# Reshaping a minibinder for an EthR-family regulator

The target is a Mycobacteriaceae HTH-type transcriptional regulator EthR C-terminal domain-containing protein: MARSAFYTCFPNKSGLLIALTAEATDELFAASERWITAGSGIDGSELERTIMGSFAVLRAQPAVLRAYAEVAAYDPDIAGFWAKRMDRTAEILADVIARARETGAVRPTIDPVLAADFIVWGGERLMSRHVATSPIERDADCARKLARAITAMLYVDSRPS

The starting binder has 64 residues: MKTSEEAKKILEGVKNPEMKSALAALFEADPNSRETRIILEALGEQAPKNEVFRRFYELRKKVL

Predicted starting complex, target first:
Amino acid sequence: MARSAFYTCFPNKSGLLIALTAEATDELFAASERWITAGSGIDGSELERTIMGSFAVLRAQPAVLRAYAEVAAYDPDIAGFWAKRMDRTAEILADVIARARETGAVRPTIDPVLAADFIVWGGERLMSRHVATSPIERDADCARKLARAITAMLYVDSRPS
Amino acid sequence: MKTSEEAKKILEGVKNPEMKSALAALFEADPNSRETRIILEALGEQAPKNEVFRRFYELRKKVL
């Protein structure tokens, strides 16, 4: 039992896969935080650049992301790692939306917590599906459209022409 | 099969004990397991960015 007992339990499967996933995706979360803290304007150009960067990260790491998604389906510690990072991002975004609603920039009917969850979790799902089903040549158009949809949902139109 | 002397040398450079243990266990894992295969693919994908992962990935392929 000595050496095989030491190795028959894969006690750090979560740790290895989490480390691989973090190395692959740290830039994605860093870019998201930059967009959130930049106070993006109505035109959504910073959000569009963030989405383009996110597509690039997602396309570069298919084996890591596939492995993570598969194990996360049945291992709650693995699933919890991603969920914690996503929930933190949504929390930061909700605070920004709430402050922007206080100033009148964001529509008064927006629930900041629900909107942040929708944008962060919904955006992740939409971007993942886009990458899985579309060639890289479609990324710019998708990023522009998604950024415009998010901006239109949140912000009162400040560009009267 | 036991952790080879080559694997021990690679693991000596790994400071995080949980990571060291996980890599050692991956070396001993059933190569026909789907979970092992998908984790090995992920490790190989990160190999260009991480010398320990590259050396370990190459060593594990030889044992298969």

The site combines nonpolar target residues, including L16, L20, V64 and A67, with the charged K13, R66 and E70. The binder meets it mainly through helices 2 and 3. All structures and binding outcomes here are computed, not measured. Each variant is compared with the parent, the best design so far.

## 1. A24L+E35D

Binder A24 has no steady contact, while E35 forms a salt bridge with target K13 and hydrogen-bonds to Y74. Does A24L+E35D weaken or strengthen association?

It weakens the predicted association, leaving no reliable pose. Aspartate keeps the charge but may be too short for both partners.

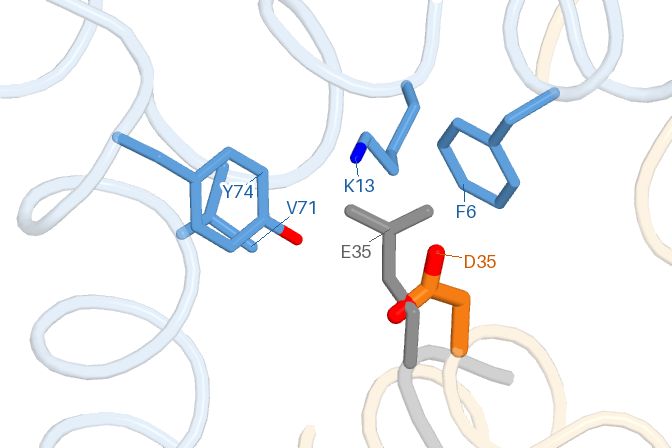
E35D beside target K13, V71 and Y74, with the old side chain gray, the new one orange and target residues blue. In every panel, a dashed line is a polar contact in that particular model; some don't hold up in repeat predictions, and the text doesn't count them.

## 2. L23W+E28L+E45L

Binder L23 touches target L16, E28 grazes Y7, and E45 hydrogen-bonds to the target backbone at A63 and V64. Would L23W+E28L+E45L give a better binder?

No, a far worse one is predicted, with uncertain placement. Leucine cannot make E45's hydrogen bonds, though tryptophan's bulk may also matter.

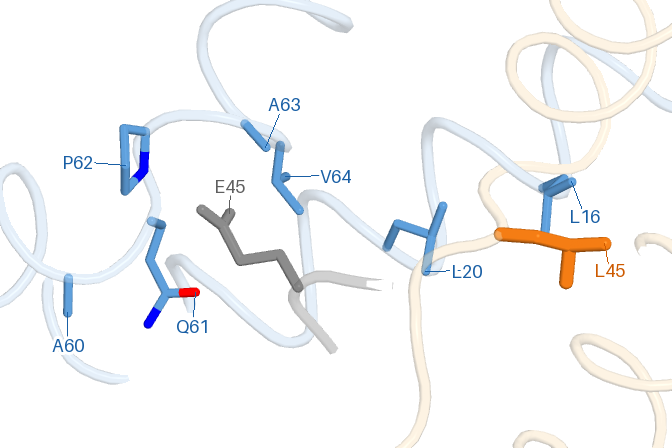
E45L overlaid on the parent's pose, near target Q61, P62, A63 and V64.

## 3. E28L+I39K

Binder E28 brushes target Y7, and I39 in helix 3 rests against target F10. What does E28L+I39K do to engagement?

Predicted engagement is much weaker, with no dependable pose. Lysine may bring a charge into a nonpolar contact.

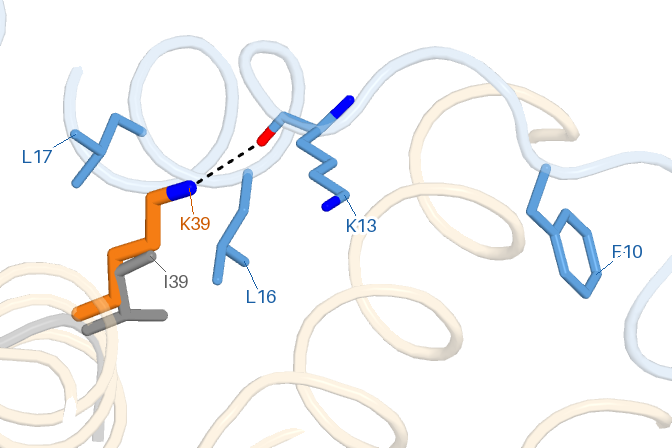
I39K near target F10, K13, L16 and L17.

## 4. E18A+Q46Y+N50F

Binder Q46 touches target L20 and V64 and hydrogen-bonds to Q61; E18 and N50 skim target N12 and E23. Does E18A+Q46Y+N50F affect binding?

It seems to: predicted binding weakens, and the pose is unresolved. Tyrosine may not fit where glutamine makes its hydrogen bond.

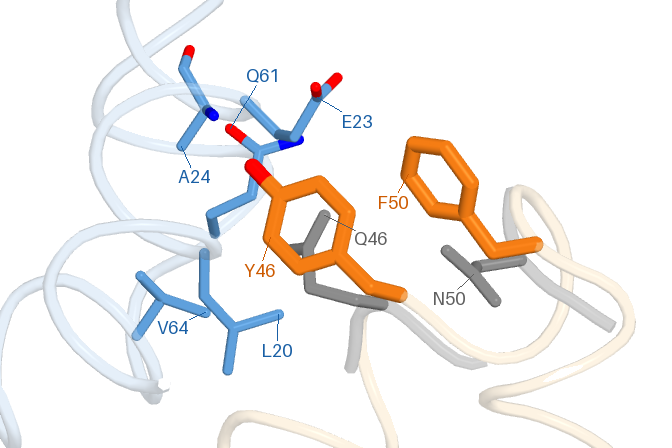
Q46Y+N50F near target L20, E23, Q61 and V64.

## 5. A24V+L26V+E41L

Binder A24 has no steady partner, L26 touches target F10, and E41 pairs with target R66. Does A24V+L26V+E41L weaken or strengthen association?

It weakens the modelled association, and no clear pose emerges. Shortening residue 26 or removing the charge facing target R66 could be responsible.

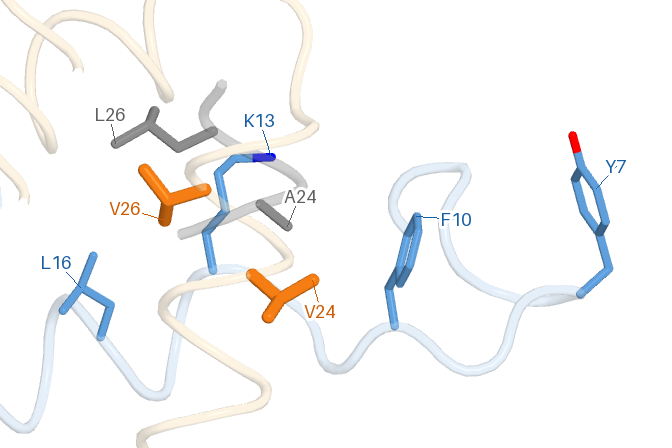
L26V+A24V near target Y7, F10, K13 and L16.

## 6. L26F+I38L

Binder L26 lies against target F10, and I38 against target A67 and E70. Would L26F+I38L give a better binder?

Yes, a better one is predicted, and it becomes the parent. F26 meets target L16, and L38 adds target R66. Binder A22, E35 and I39 gain target G15, V71 and L16 respectively, while M19 and A25 lose contacts. The larger ring and differently branched leucine may seat both helices better.

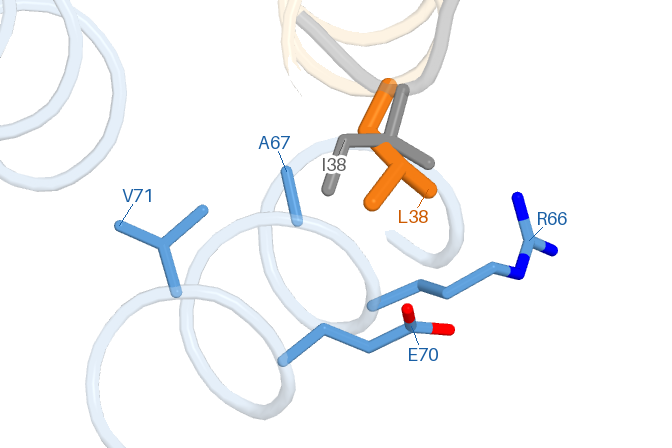
I38L beside target R66, A67, E70 and V71.

## 7. A42W+Q46Y

In helix 3, binder A42 touches target V64, while Q46 meets target L20, E23, A24 and Q61. What follows for engagement with A42W+Q46Y?

Much weaker engagement is predicted, without a trustworthy pose. Two large rings probably crowd this closely fitted helix face.

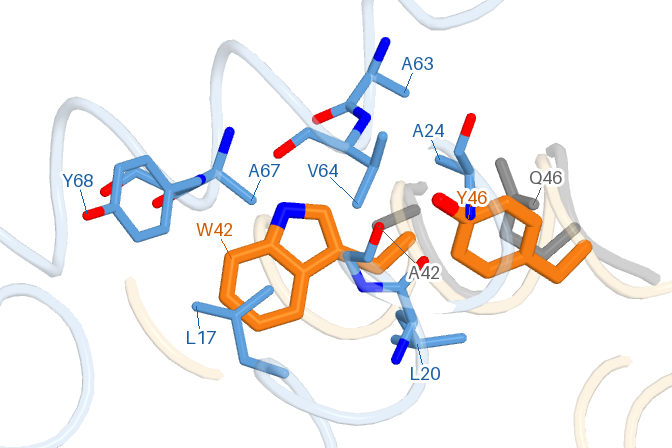
A42W+Q46Y overlaid on the parent's pose, near target L20, A24, V64 and A67.

## 8. K49A+F53L

Binder K49 touches target E23, and F53 in helix 4 covers target L20 and E23. Does K49A+F53L affect binding?

It appears to: computed binding weakens sharply, and placement becomes uncertain. The smaller side chains may leave this patch poorly covered.

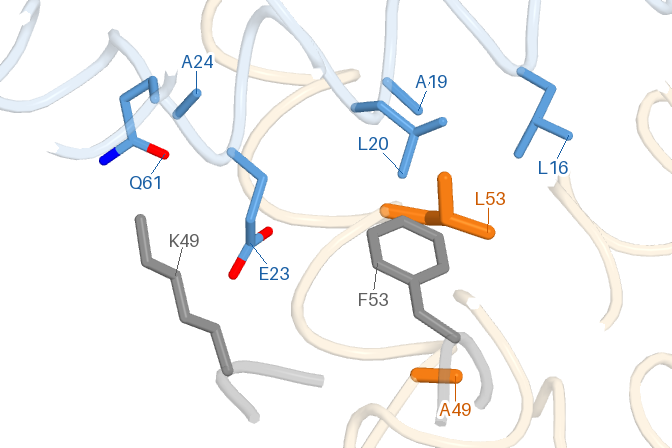
K49A+F53L overlaid on the parent's pose, near target L20, E23 and Q61.

## 9. S21G+I39Y+L43I

Binder S21 touches target N12, I39 touches K13 and L16, and L43 touches L20. Does S21G+I39Y+L43I weaken or strengthen association?

It weakens the predicted association. Y39 adds target L17 and a hydrogen bond to the K13 backbone, and I43 keeps L20, but G21 loses its contact. Glycine may loosen helix 2, and lost packing by binder E35 and F53 may add to the cost.

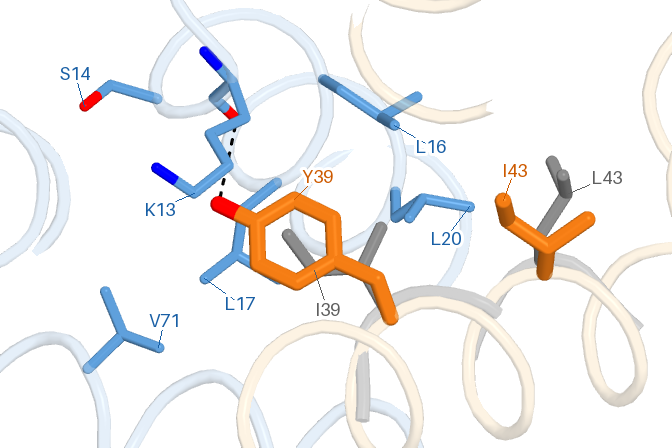
I39Y+L43I near target K13, L16, L17 and L20.

## 10. R34K+L38R+R60L

Binder R34 pairs with target E70, L38 rests on R66, A67 and E70, and binder R60 has no steady contact. Would R34K+L38R+R60L give a better binder?

No, the prediction is far worse, with no settled pose. Arginine at 38 may be repelled by target R66.

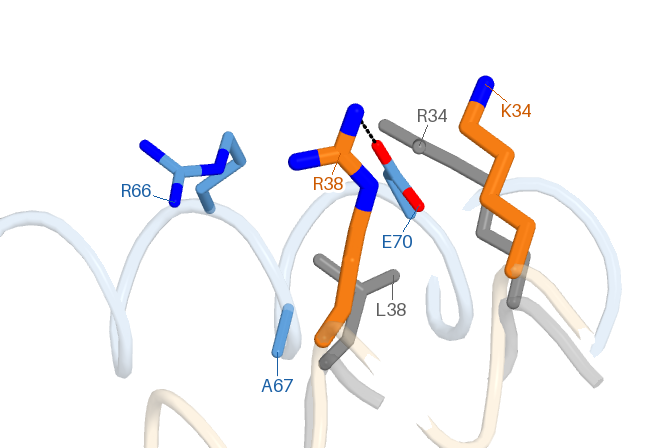
L38R+R34K beside target R66, A67 and E70.

## 11. E18N+M19L+S21A

In helix 2, binder E18 lacks a steady contact, M19 touches target A19, and S21 touches target N12. What does E18N+M19L+S21A do to engagement?

Stronger engagement is predicted, making this the parent. N18 hydrogen-bonds to the backbone of target Y7, A21 meets P11, and L19 only grazes the target. The new bond and alanine's preference for helices may outweigh losses that include the salt bridge from binder E35 to target K13.

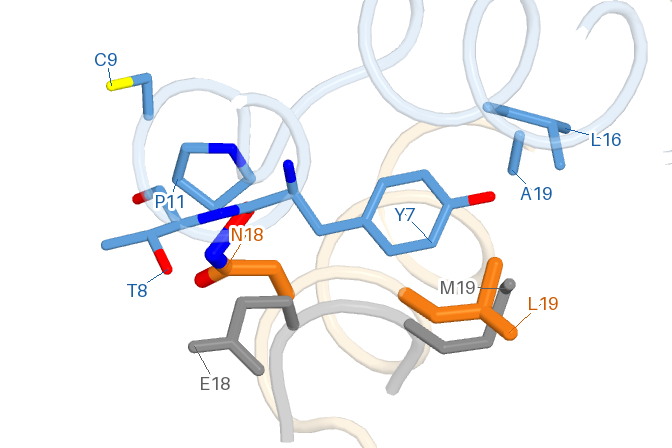
E18N+M19L near target Y7, P11, L16 and A19.

## 12. A22I+E45Y

Binder A22 sits against target G15 and L16, and E45 hydrogen-bonds to the backbone of target A63 and V64. Does A22I+E45Y affect binding?

It seems to: predicted binding weakens greatly, leaving no reliable pose. Isoleucine may overfill a tight space, while tyrosine removes a carboxylate well suited to backbone NH groups.

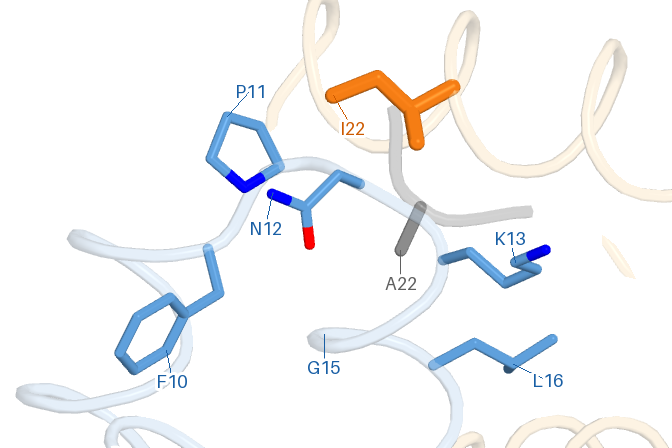
A22I overlaid on the parent's pose, near target N12, G15 and L16.

## 13. A25K+E41G

Binder A25 touches target N12, and E41 forms a salt bridge with target R66. Does A25K+E41G weaken or strengthen association?

It weakens the computed association. K25 only brushes N12, and the salt bridge disappears. That loss is a plausible cause, as is glycine destabilizing helix 3.

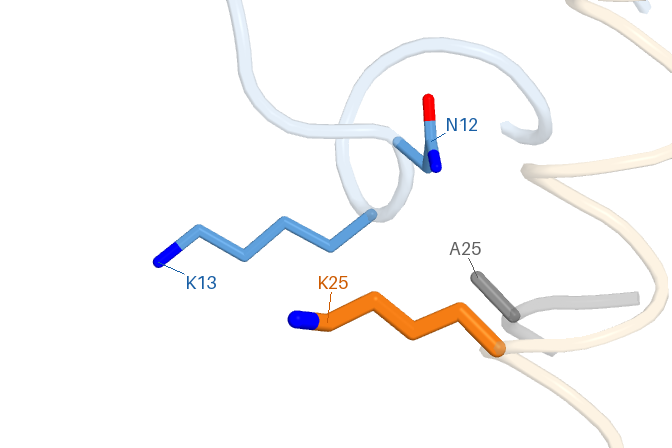
A25K beside target N12 and K13.

## 14. L23M+S33D

Binder L23 rests on target L16, and S33, in a loop, grazes target K13. Would L23M+S33D give a better binder?

Yes, by prediction, and both changes carry forward. M23 only skims L16, but D33 forms a salt bridge with K13, and binder E35 gains a hydrogen bond to target S14. These polar contacts may explain the gain, although neither change is tested alone.

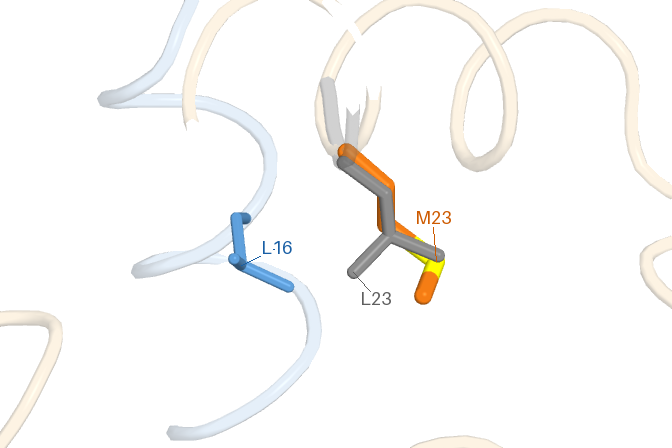
L23M beside target L16.

## 15. G13T+F26L

Binder G13 in helix 1 has no steady contact, whereas F26 touches target K13 and L16. How does engagement respond to G13T+F26L?

It is predicted to weaken. T13 finds no partner, and L26 keeps only L16, suggesting that the ring's wider reach is useful.

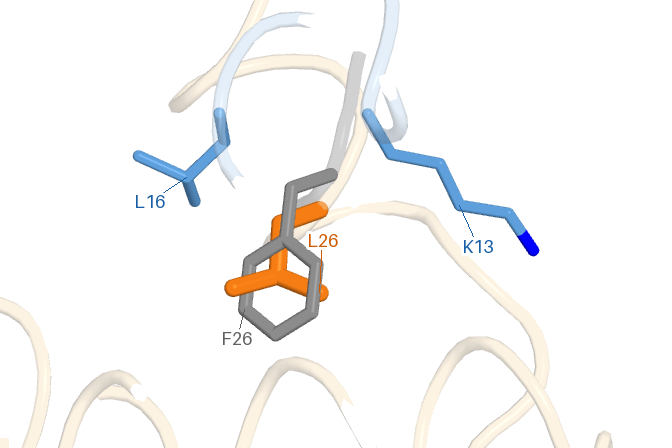
F26L beside target K13 and L16.

## 16. E35K+L43F+F53H

Binder E35 hydrogen-bonds to target S14 and Y74, while L43 and F53 cover target L20. Does E35K+L43F+F53H affect binding?

It appears to: modelled binding is far weaker. K35 pairs with target D75 and F43 adds L16, but both hydrogen bonds vanish, H53 leaves L20, and binder Q46 loses its bond to target Q61. The new contacts apparently cannot offset those losses.

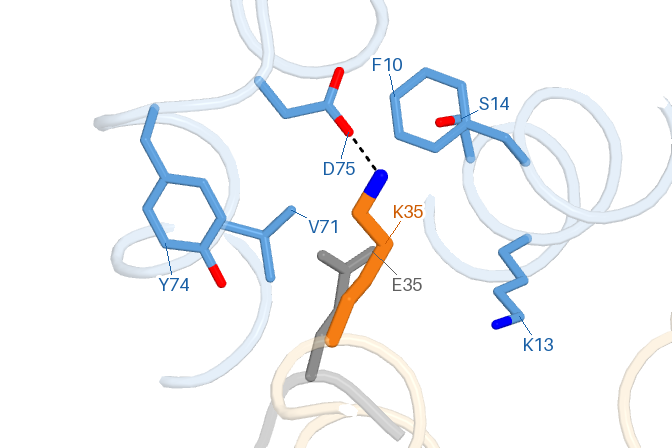
E35K near target K13, S14, Y74 and D75.

## 17. D33L+E35S+L43I

Binder D33 pairs with target K13, E35 contacts K13, S14, V71 and Y74, and L43 touches L20. Does D33L+E35S+L43I weaken or strengthen association?

It greatly weakens the predicted association. L33 merely grazes K13, S35 hydrogen-bonds to K13 but loses its other partners, and I43 adds target L16. Removing both acids beside the lysine probably costs more than the added packing returns.

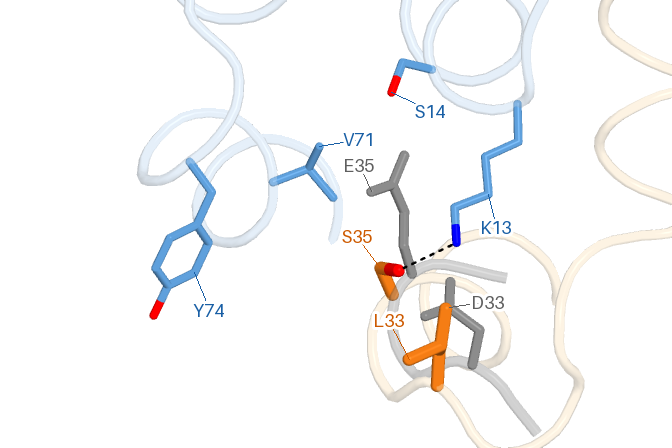
D33L+E35S near target K13, S14, V71 and Y74.

## 18. F26H+R34Q

Binder F26 lies against target K13 and L16, and R34 forms a salt bridge with target E70. Would F26H+R34Q give a better binder?

No, a worse one is expected. H26 retains only L16, and Q34 makes a hydrogen bond to E70 in place of the salt bridge. The smaller, more polar ring and the missing charge could each contribute.

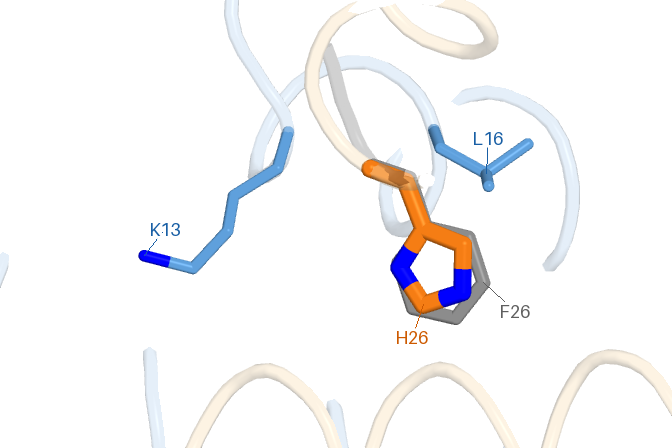
F26H beside target K13 and L16.

## 19. N18A+L38E+L43M

Binder N18 touches target C9, L38 touches A67 and E70, and L43 touches L20. What does N18A+L38E+L43M do to engagement?

Predicted engagement is far weaker, with no dependable pose. Glutamate at 38 may be repelled by target E70. The variant with arginine there also fares badly, suggesting a preference for nonpolar side chains.

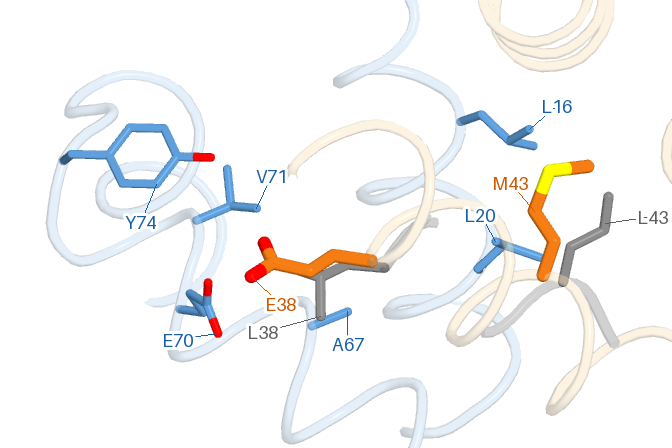
L38E+L43M overlaid on the parent's pose, near target L16, L20, A67 and E70.

## What this target wants

The best design is variant 14, which carries E18N+M19L+S21A+L23M+L26F+S33D+I38L and is predicted to bind far better than the start, with a confidently modelled interface: MKTSEEAKKILEGVKNPNLKAAMAAFFEADPNDRETRLILEALGEQAPKNEVFRRFYELRKKVL

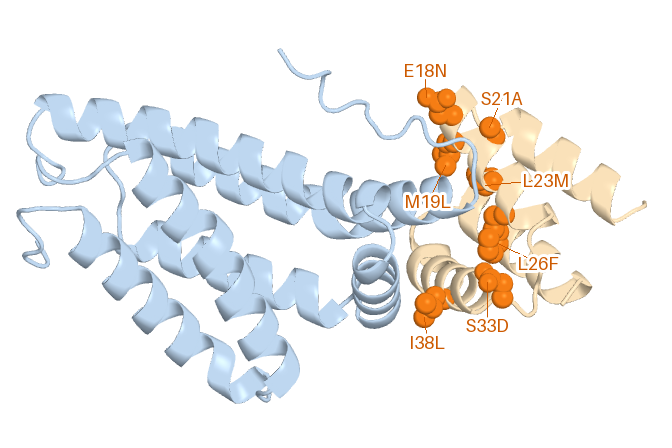
The final complex, with the target pale blue, the binder pale orange and side chains that differ from the start as orange spheres.

Because every variant combines changes, preferences at single positions are inferences. The predictions favor a nonpolar center: binder F26 and I39 against target K13 and L16, binder L38 against target A67, and binder L43 and F53 over target L20. Alanine suits the close approaches at binder positions 21, 22 and 42.

Around that center, they favor complementary charges, with binder D33, R34 and E41 facing target K13, E70 and R66 respectively. They also favor keeping the hydrogen bonds from binder E35 to target S14 and Y74, from binder E45 to the target backbone at A63 and V64, and from binder Q46 to target Q61.

In the binder, the predictions argue against bulk at 22, 42 and 46, charge at 38 and 39, glycine at 21 and 41, smaller replacements for F26 and F53, and loss of the glutamates at 35 and 45.